The target is a bacterial DnaA N-terminal domain-containing protein.

Target sequence: MNSEELWQAVLAQLQLSLSPASFTTWFKNTKISSLEKNTAIISVPNSFVKEWLEQKYTKTILKILHSLNEDIKEIRYEIKSVKKEEKSRETLLF

Starting binder sequence: NNNSSSLLFSDEPLSKAGVKELLEFLPDILKLVDVIKGNTIEDLEDFLELMERFRVKLRQRPSPKTDEGIAEAERFRAVVLEEYERRKAQ

In silico complex, binder last:
């Protein structure tokens, strides 16, 4: 399972347990930017999303990731602004 | 600045860059007012906590912009609280 497929599977599971507002707030514009040996590096859109995921969702995300790829033991976050490209992609869905 | 340590969950004031980033993020949250009725009780509690943490951080750097941000956060919080109380009464 590549990183894009893996992250979509994580998002699908989170979407089942979260409301649309929470899912959109915290997980819109997120992706796995790289899979290192035991670490998934997750790209997030700003510092507040990063901190909120660290405090509220890291254990949940890691549990799901590990269930899909048992080699993953750790999550790290990096901040990448993707507003214009994600905005265009969302517009195309309509 | 995009400092990853303890922005909302510490007692330390945000930097000026941190306040600017907060004020840029706040509108994305405020847009959720139209869909707040679809949220769970737990989500409503999270949004109440988030708005309180934003308010505290903005108050630590008084300005016309942060005063406006506080007012917006308080209005959003009132809508969330009304829905929260409505659900508790059911």

Every structure and binding outcome described here is computed, not measured.

What happens when the starting binder receives G18→F and K37→P? Predicted affinity rises, and this design becomes the current lead. G18, in the binder's first helix, only grazes target F48, whereas the new phenylalanine rests against target S47. Loop position 37 has no lasting contact either way. The added ring plausibly helps by covering more surface, though proline could also stiffen the loop.

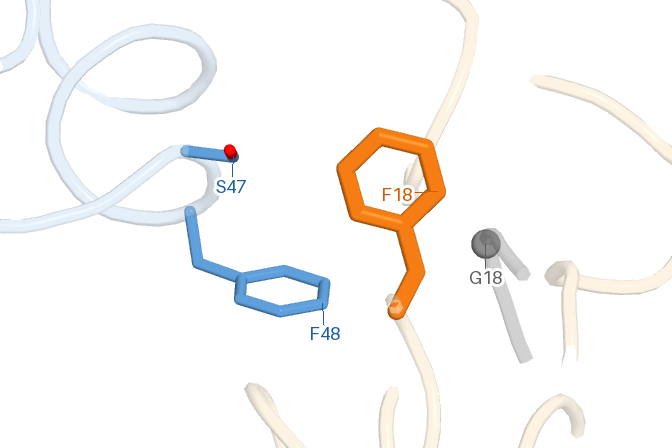
G18→F near target S47 and F48, with the old side chain gray, the new one orange and target residues blue. In every panel, a dashed line is a polar contact in that particular model; the text goes by what most predictions agree on, which may be fewer bonds.

How does the current lead respond to L14→Y and E21→A? The design scores far below it and is dropped. In the lead, loop residue L14 leans on target F48, while E21 in the first helix lies against target N46, S47 and F48 and hydrogen-bonds to S47, including its backbone. The mutant has no reliable predicted placement. Both mutations disturb the same patch, so either could be responsible.

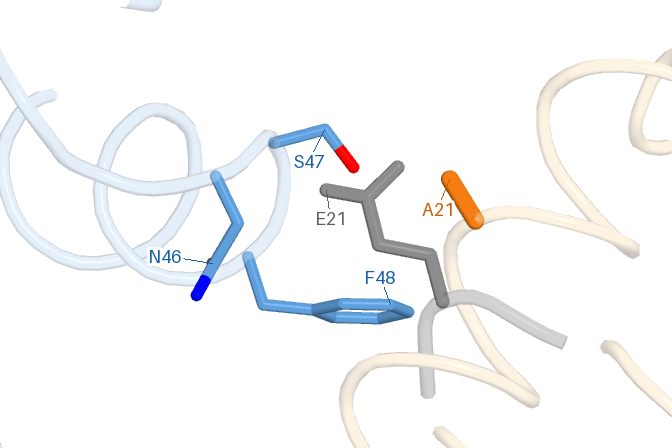
E21→A with target N46, S47 and F48.

What about I36→T together with E49→D? This design is expected to be a weaker binder and is set aside. Position 36, in the first helix, stays off the target. E49, in the second helix, lies against target W52 and forms a salt bridge with target K56; aspartate keeps neither contact, and binder F47 also leaves target A21. Aspartate has the same charge but is one carbon shorter, which suggests that reach matters here.

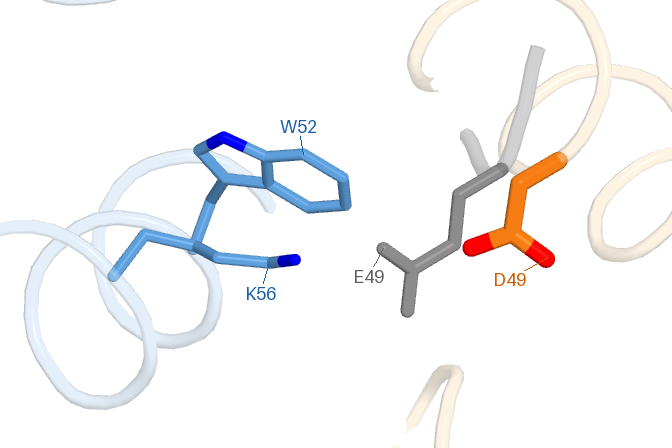
E49→D with target W52 and K56.

Suppose the mutations are E21→I and R55→I: how does the design fare? It is strongly disfavored by the calculation, and the lead stands. R55, in the second helix, has no persistent target contact, while isoleucine at 21 cannot supply the side-chain hydrogen bonds that glutamate makes to target S47. No dependable bound arrangement emerges, so the effects cannot be separated.

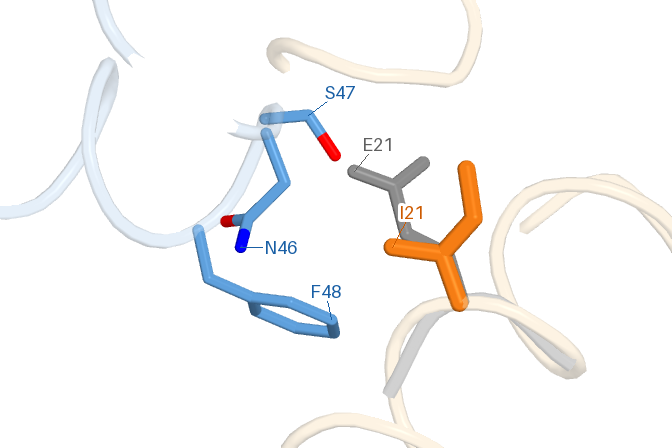
E21→I with target N46, S47 and F48.

What follows from D43→V and F47→I, both in the second helix? Predicted affinity falls sharply, and neither is kept. D43 hydrogen-bonds to target S19 and S22, whereas valine merely sits against target A21, S22 and T25. Position 47 moves from target A21 and T25 to W26. The binder shifts, picking up contacts through F18, I29 and I36, but its L7 loses target S47, F48 and a backbone hydrogen bond to E51. The new nonpolar contacts apparently do not repay these losses.

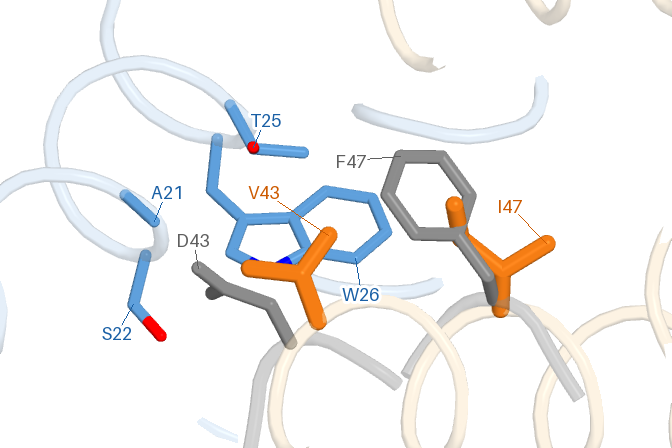
D43→V and F47→I with target A21, S22, T25 and W26, the old binder overlaid on the new pose.

How do F25→M, I29→A and L32→M in the first helix compare with the current lead? The design scores below it and is discarded. F25 nestles among target W26, N46, F48 and V49, I29 brushes target T25, and L32 covers target A21 and T24. In the mutant the binder is repositioned, and all three replacements touch target F48. Binder S6 and D28 find new partners, but L7 leaves target S47 and F48, and F9 loses its backbone bond to target E51. The original side chains may help hold the helix in register.

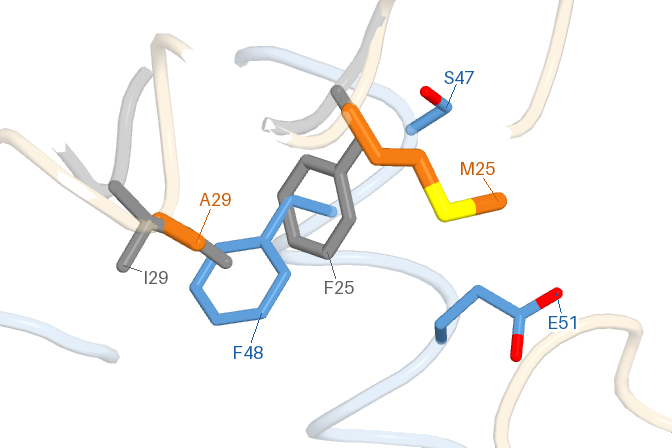
F25→M and I29→A with target S47, F48 and E51, the old binder overlaid on the new pose.

What is the effect of combining L8→S, F25→L and D43→T? The design is expected to be a much weaker binder and goes no further. L8, in the binder's N-terminal loop, rests on target F48 and bonds through its backbone to target E51. Serine offers little nonpolar surface there, leucine removes the ring at 25, and threonine removes the charge facing target S19 and S22. The model cannot place this binder with confidence, and no single mutation can be blamed.

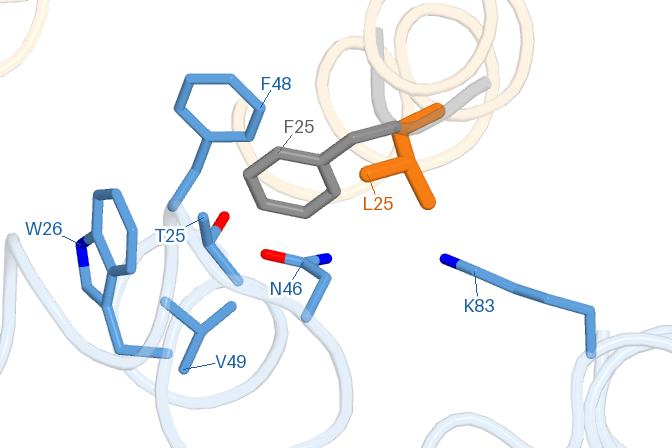
F25→L with target T25, W26, N46, F48, V49 and K83, the variant overlaid on the earlier design's pose.

Where do N3→L, L32→I and F47→L leave the design? Predicted affinity falls, so the lead is unchanged. Position 3, in the N-terminal loop, remains uninvolved. Isoleucine at 32 keeps target A21 and exchanges T24 for T25, but leucine at 47 loses the phenylalanine's hold on target A21 and T25. Binder L8 gains contact with target E51 while F9 loses target K56. One reading is that position 47 fits best with a full aromatic ring.

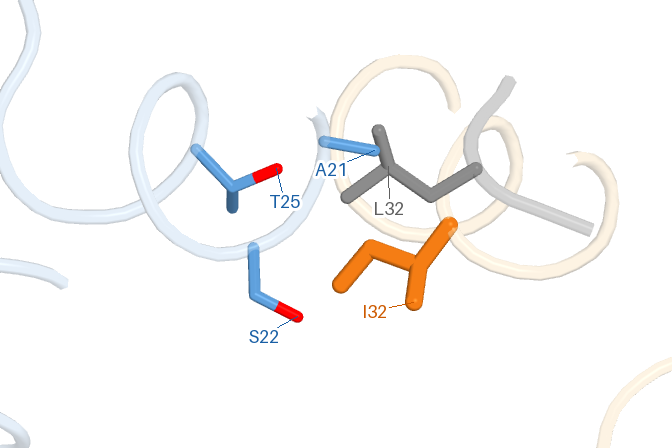
L32→I with target A21, S22 and T25, the old binder overlaid on the new pose.

What does D43→E do on its own? The design is strongly favored by the calculation and becomes the current lead. Glutamate retains the hydrogen bonds to target S19 and S22, adds one to the S19 backbone, and touches target L18. Binder I29 also settles against target T25. The extra carbon probably lets the carboxylate reach further into this cluster of hydrogen-bond donors, which neither valine nor threonine could engage in the same way.

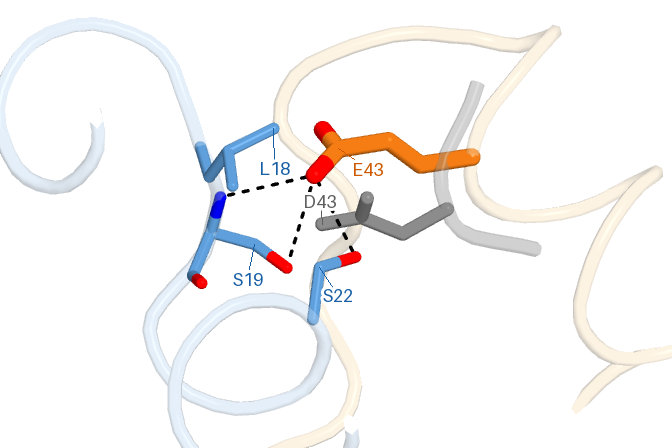
D43→E with target L18, S19 and S22.

How does this lead take S4→N, S5→G and E21→I? Predicted affinity drops steeply, and the design is rejected. Loop positions 4 and 5 have at most glancing contact before and after. Isoleucine at 21, however, loses all of glutamate's contacts with target N46, S47 and F48. Binder L14 leaves target F48, F25 leaves target N46 and F9 leaves target K56, although D46 now meets K56. The loosened patch around position 21 is the likeliest explanation.

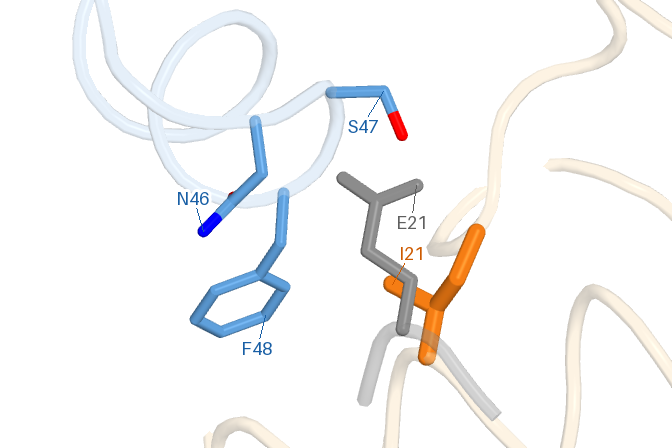
E21→I with target N46, S47 and F48.

And if S5→G and E21→I come with L30→V? The result scores far below the current lead, which stays in place. S5 only skims target E51, E54 and Q55, and L30 in the first helix has no regular target contact. The mutant's position on the target is uncertain. Suspicion falls on E21→I, which has now been part of a large predicted loss with different companions.

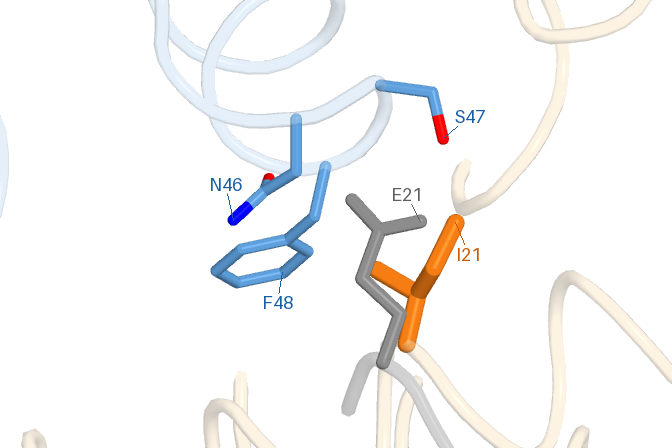
E21→I with target N46, S47 and F48.

What comes of S4→N and S5→G with N39→T? This design is expected to be a stronger binder and takes over as the lead. Positions 4 and 5 remain peripheral. In the loop between the helices, threonine at 39 keeps contact with target S19 but gives up asparagine's hydrogen bond to the target L18 backbone. Binder E43 fits more closely against target S22, while F9 loses its backbone bond to target E51. These contacts do not clearly explain the gain. Still, S4→N and S5→G are evidently tolerable, which further implicates E21→I in the earlier losses.

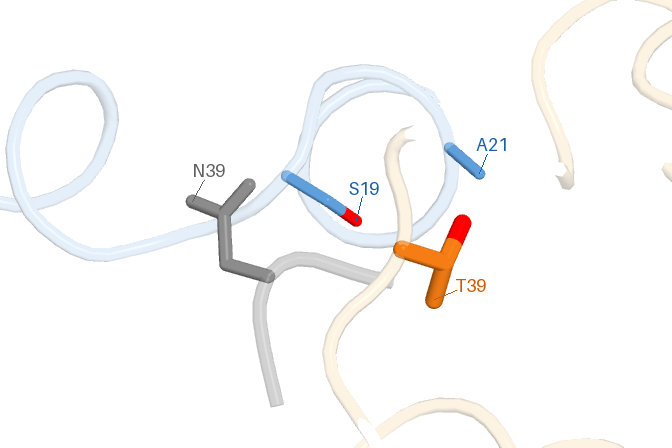
N39→T with target S19 and A21, the old binder overlaid on the new pose.

Does S6→P alter the prediction? The design scores about level with the current lead and is not adopted. S6, in the N-terminal loop, makes a backbone hydrogen bond to target E51. Proline has no backbone NH to donate and only brushes that residue, but binder F9 regains its own backbone bond to E51. One bond may simply stand in for the other.

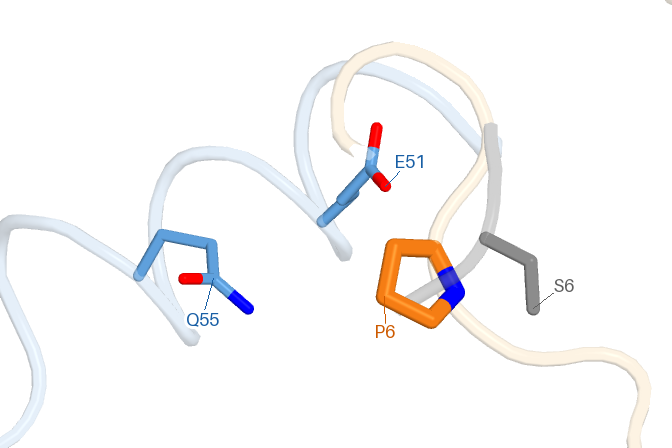
S6→P with target E51 and Q55.

What is the result of E24→K, V35→L and T40→P? Predicted affinity rises, and all three are carried forward. In the first helix, position 24 loses a marginal contact with target K83, while leucine at 35 extends from target A21 to cover P20 too. The loop proline at 40 just grazes target S19, and binder F9 recovers its backbone bond to target E51. A longer nonpolar side chain should suit the P20 and A21 surface, although its share of the gain is not isolated.

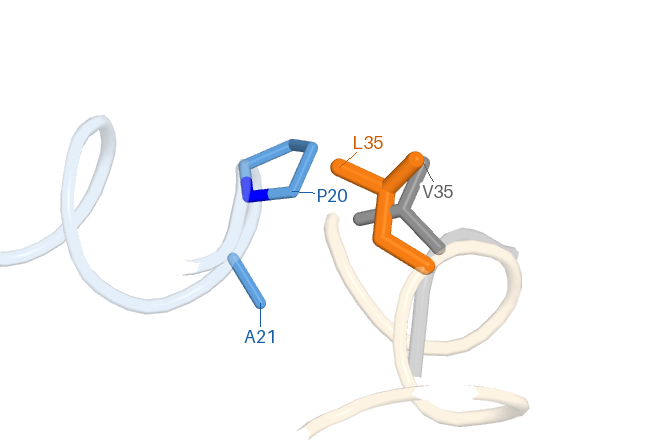
V35→L with target P20 and A21.

How does the design fare with L8→K alone? It is expected to be a far weaker binder, and leucine stays. Lysine loses both the contact with target F48 and the backbone bond to target E51, and neighboring L7 comes away from target S47, F48 and E51. Binder F18 and F54 now touch target F48, and R53 forms a salt bridge with target E51, without making up the difference. Leucine against the F48 ring probably anchors the loop so that its backbone can reach E51, a role poorly suited to a charged side chain.

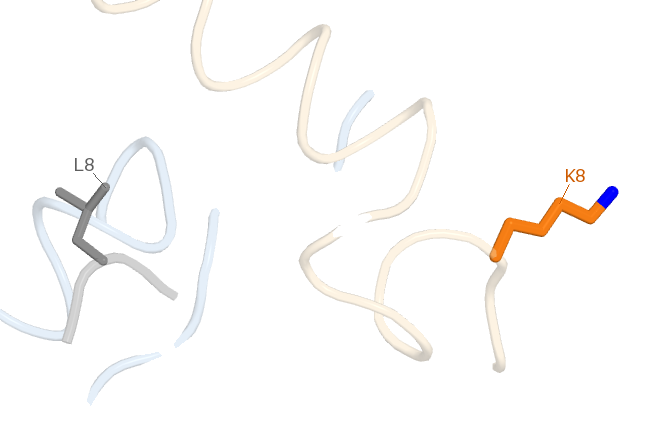
L8→K, with the old binder overlaid on the new pose.

What about L8→W paired with L14→M? The design is disfavored by the calculation and is not retained. Tryptophan keeps leucine's contacts, adds a hydrogen bond to the target F48 backbone, and lies against target E51 and W52. Methionine at 14 still touches target F48. Yet binder F9 loses its backbone bond to target E51, and F18 leaves target S47. The bulky ring may gain its contacts at its neighbors' expense, though methionine could also contribute.

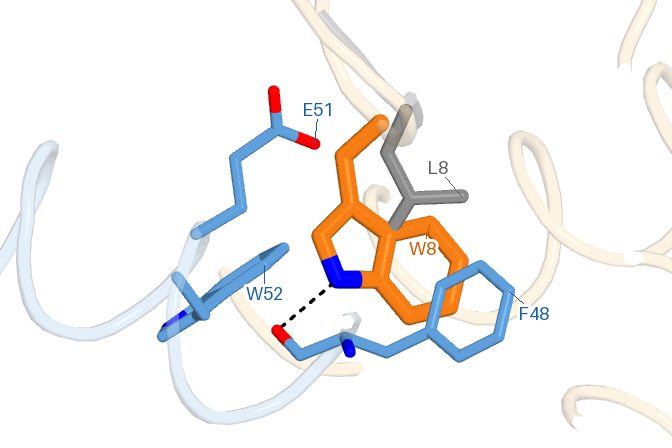
L8→W with target F48, E51 and W52.

What happens with F18→Q, E21→V and L30→V? Predicted affinity is essentially unchanged, so the lead is kept. Glutamine at 18 leaves target S47 and only skims F48, and position 30 stays out of contact. Valine at 21 loses the hydrogen bonds to target S47 but still rests against target N46 and F48. Those bonds, and the ring at 18, are therefore dispensable in this setting. Valine may preserve a fit that alanine and isoleucine do not, but the accompanying mutations differ, and the contacts leave the contrast unresolved.

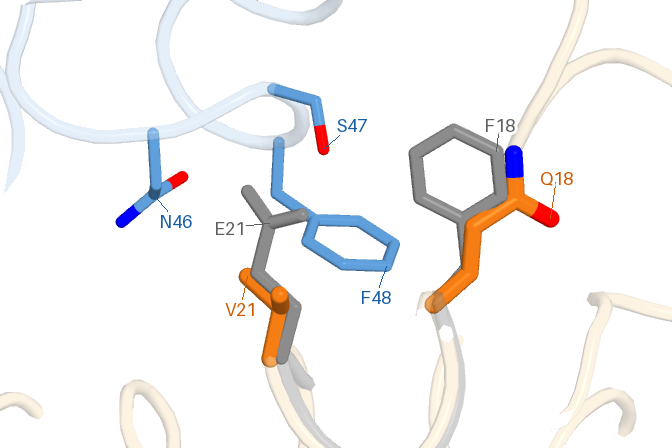
E21→V and F18→Q with target N46, S47 and F48.

The best design overall is the lead established by E24→K, V35→L and T40→P, which also carries S4→N, S5→G, G18→F, K37→P, N39→T and D43→E. It is expected to be a much stronger binder than the starting design, and its interface is predicted with confidence.

Final binder sequence: NNNNGSLLFSDEPLSKAFVKELLKFLPDILKLVDLIPGTPIEELEDFLELMERFRVKLRQRPSPKTDEGIAEAERFRAVVLEEYERRKAQ

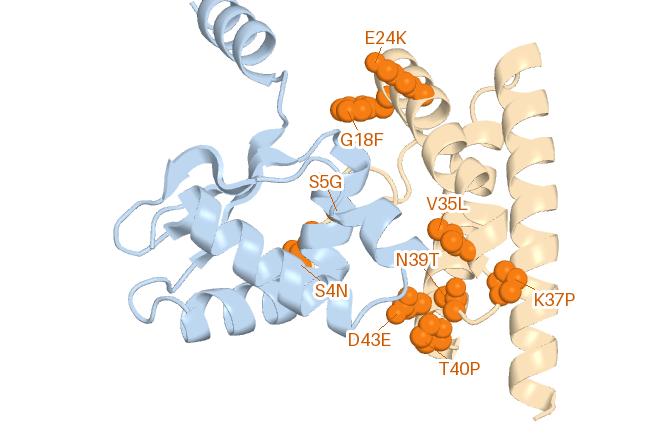
The final complex, with the target pale blue, the binder pale orange and side chains that differ from the start as orange spheres.

The predictions favor a binder that surrounds target F48 with nonpolar side chains: L7, L8, L14, L22 and F25. Leucine is preferred at 8, in a loop whose backbone, from position 6 to 9, hydrogen-bonds to target E51. Binder F9 and L50 cover target W52, and F25 and L50 meet target W26. The target's P20, A21, T24 and T25 surface takes nonpolar packing from binder I29, L32, L35 and F47.

Among polar contacts, the clearest predicted preference is for glutamate at binder position 43, facing target S19 and S22. Glutamate is also favored at 49, where it joins D46 in pairing with target K56. At 21, glutamate is the best-supported choice beside target S47, though valine is tolerated in one combination.

The calculations argue most directly against lysine at 8 and, repeatedly, isoleucine at 21. With less certainty, since these mutations come in groups, they discourage serine or tryptophan at 8, alanine at 21, valine or threonine at 43, aspartate at 49, and replacing the rings at 25 and 47. Added contacts tend to be favored only when the existing ones, especially around target F48 and E51, remain in place.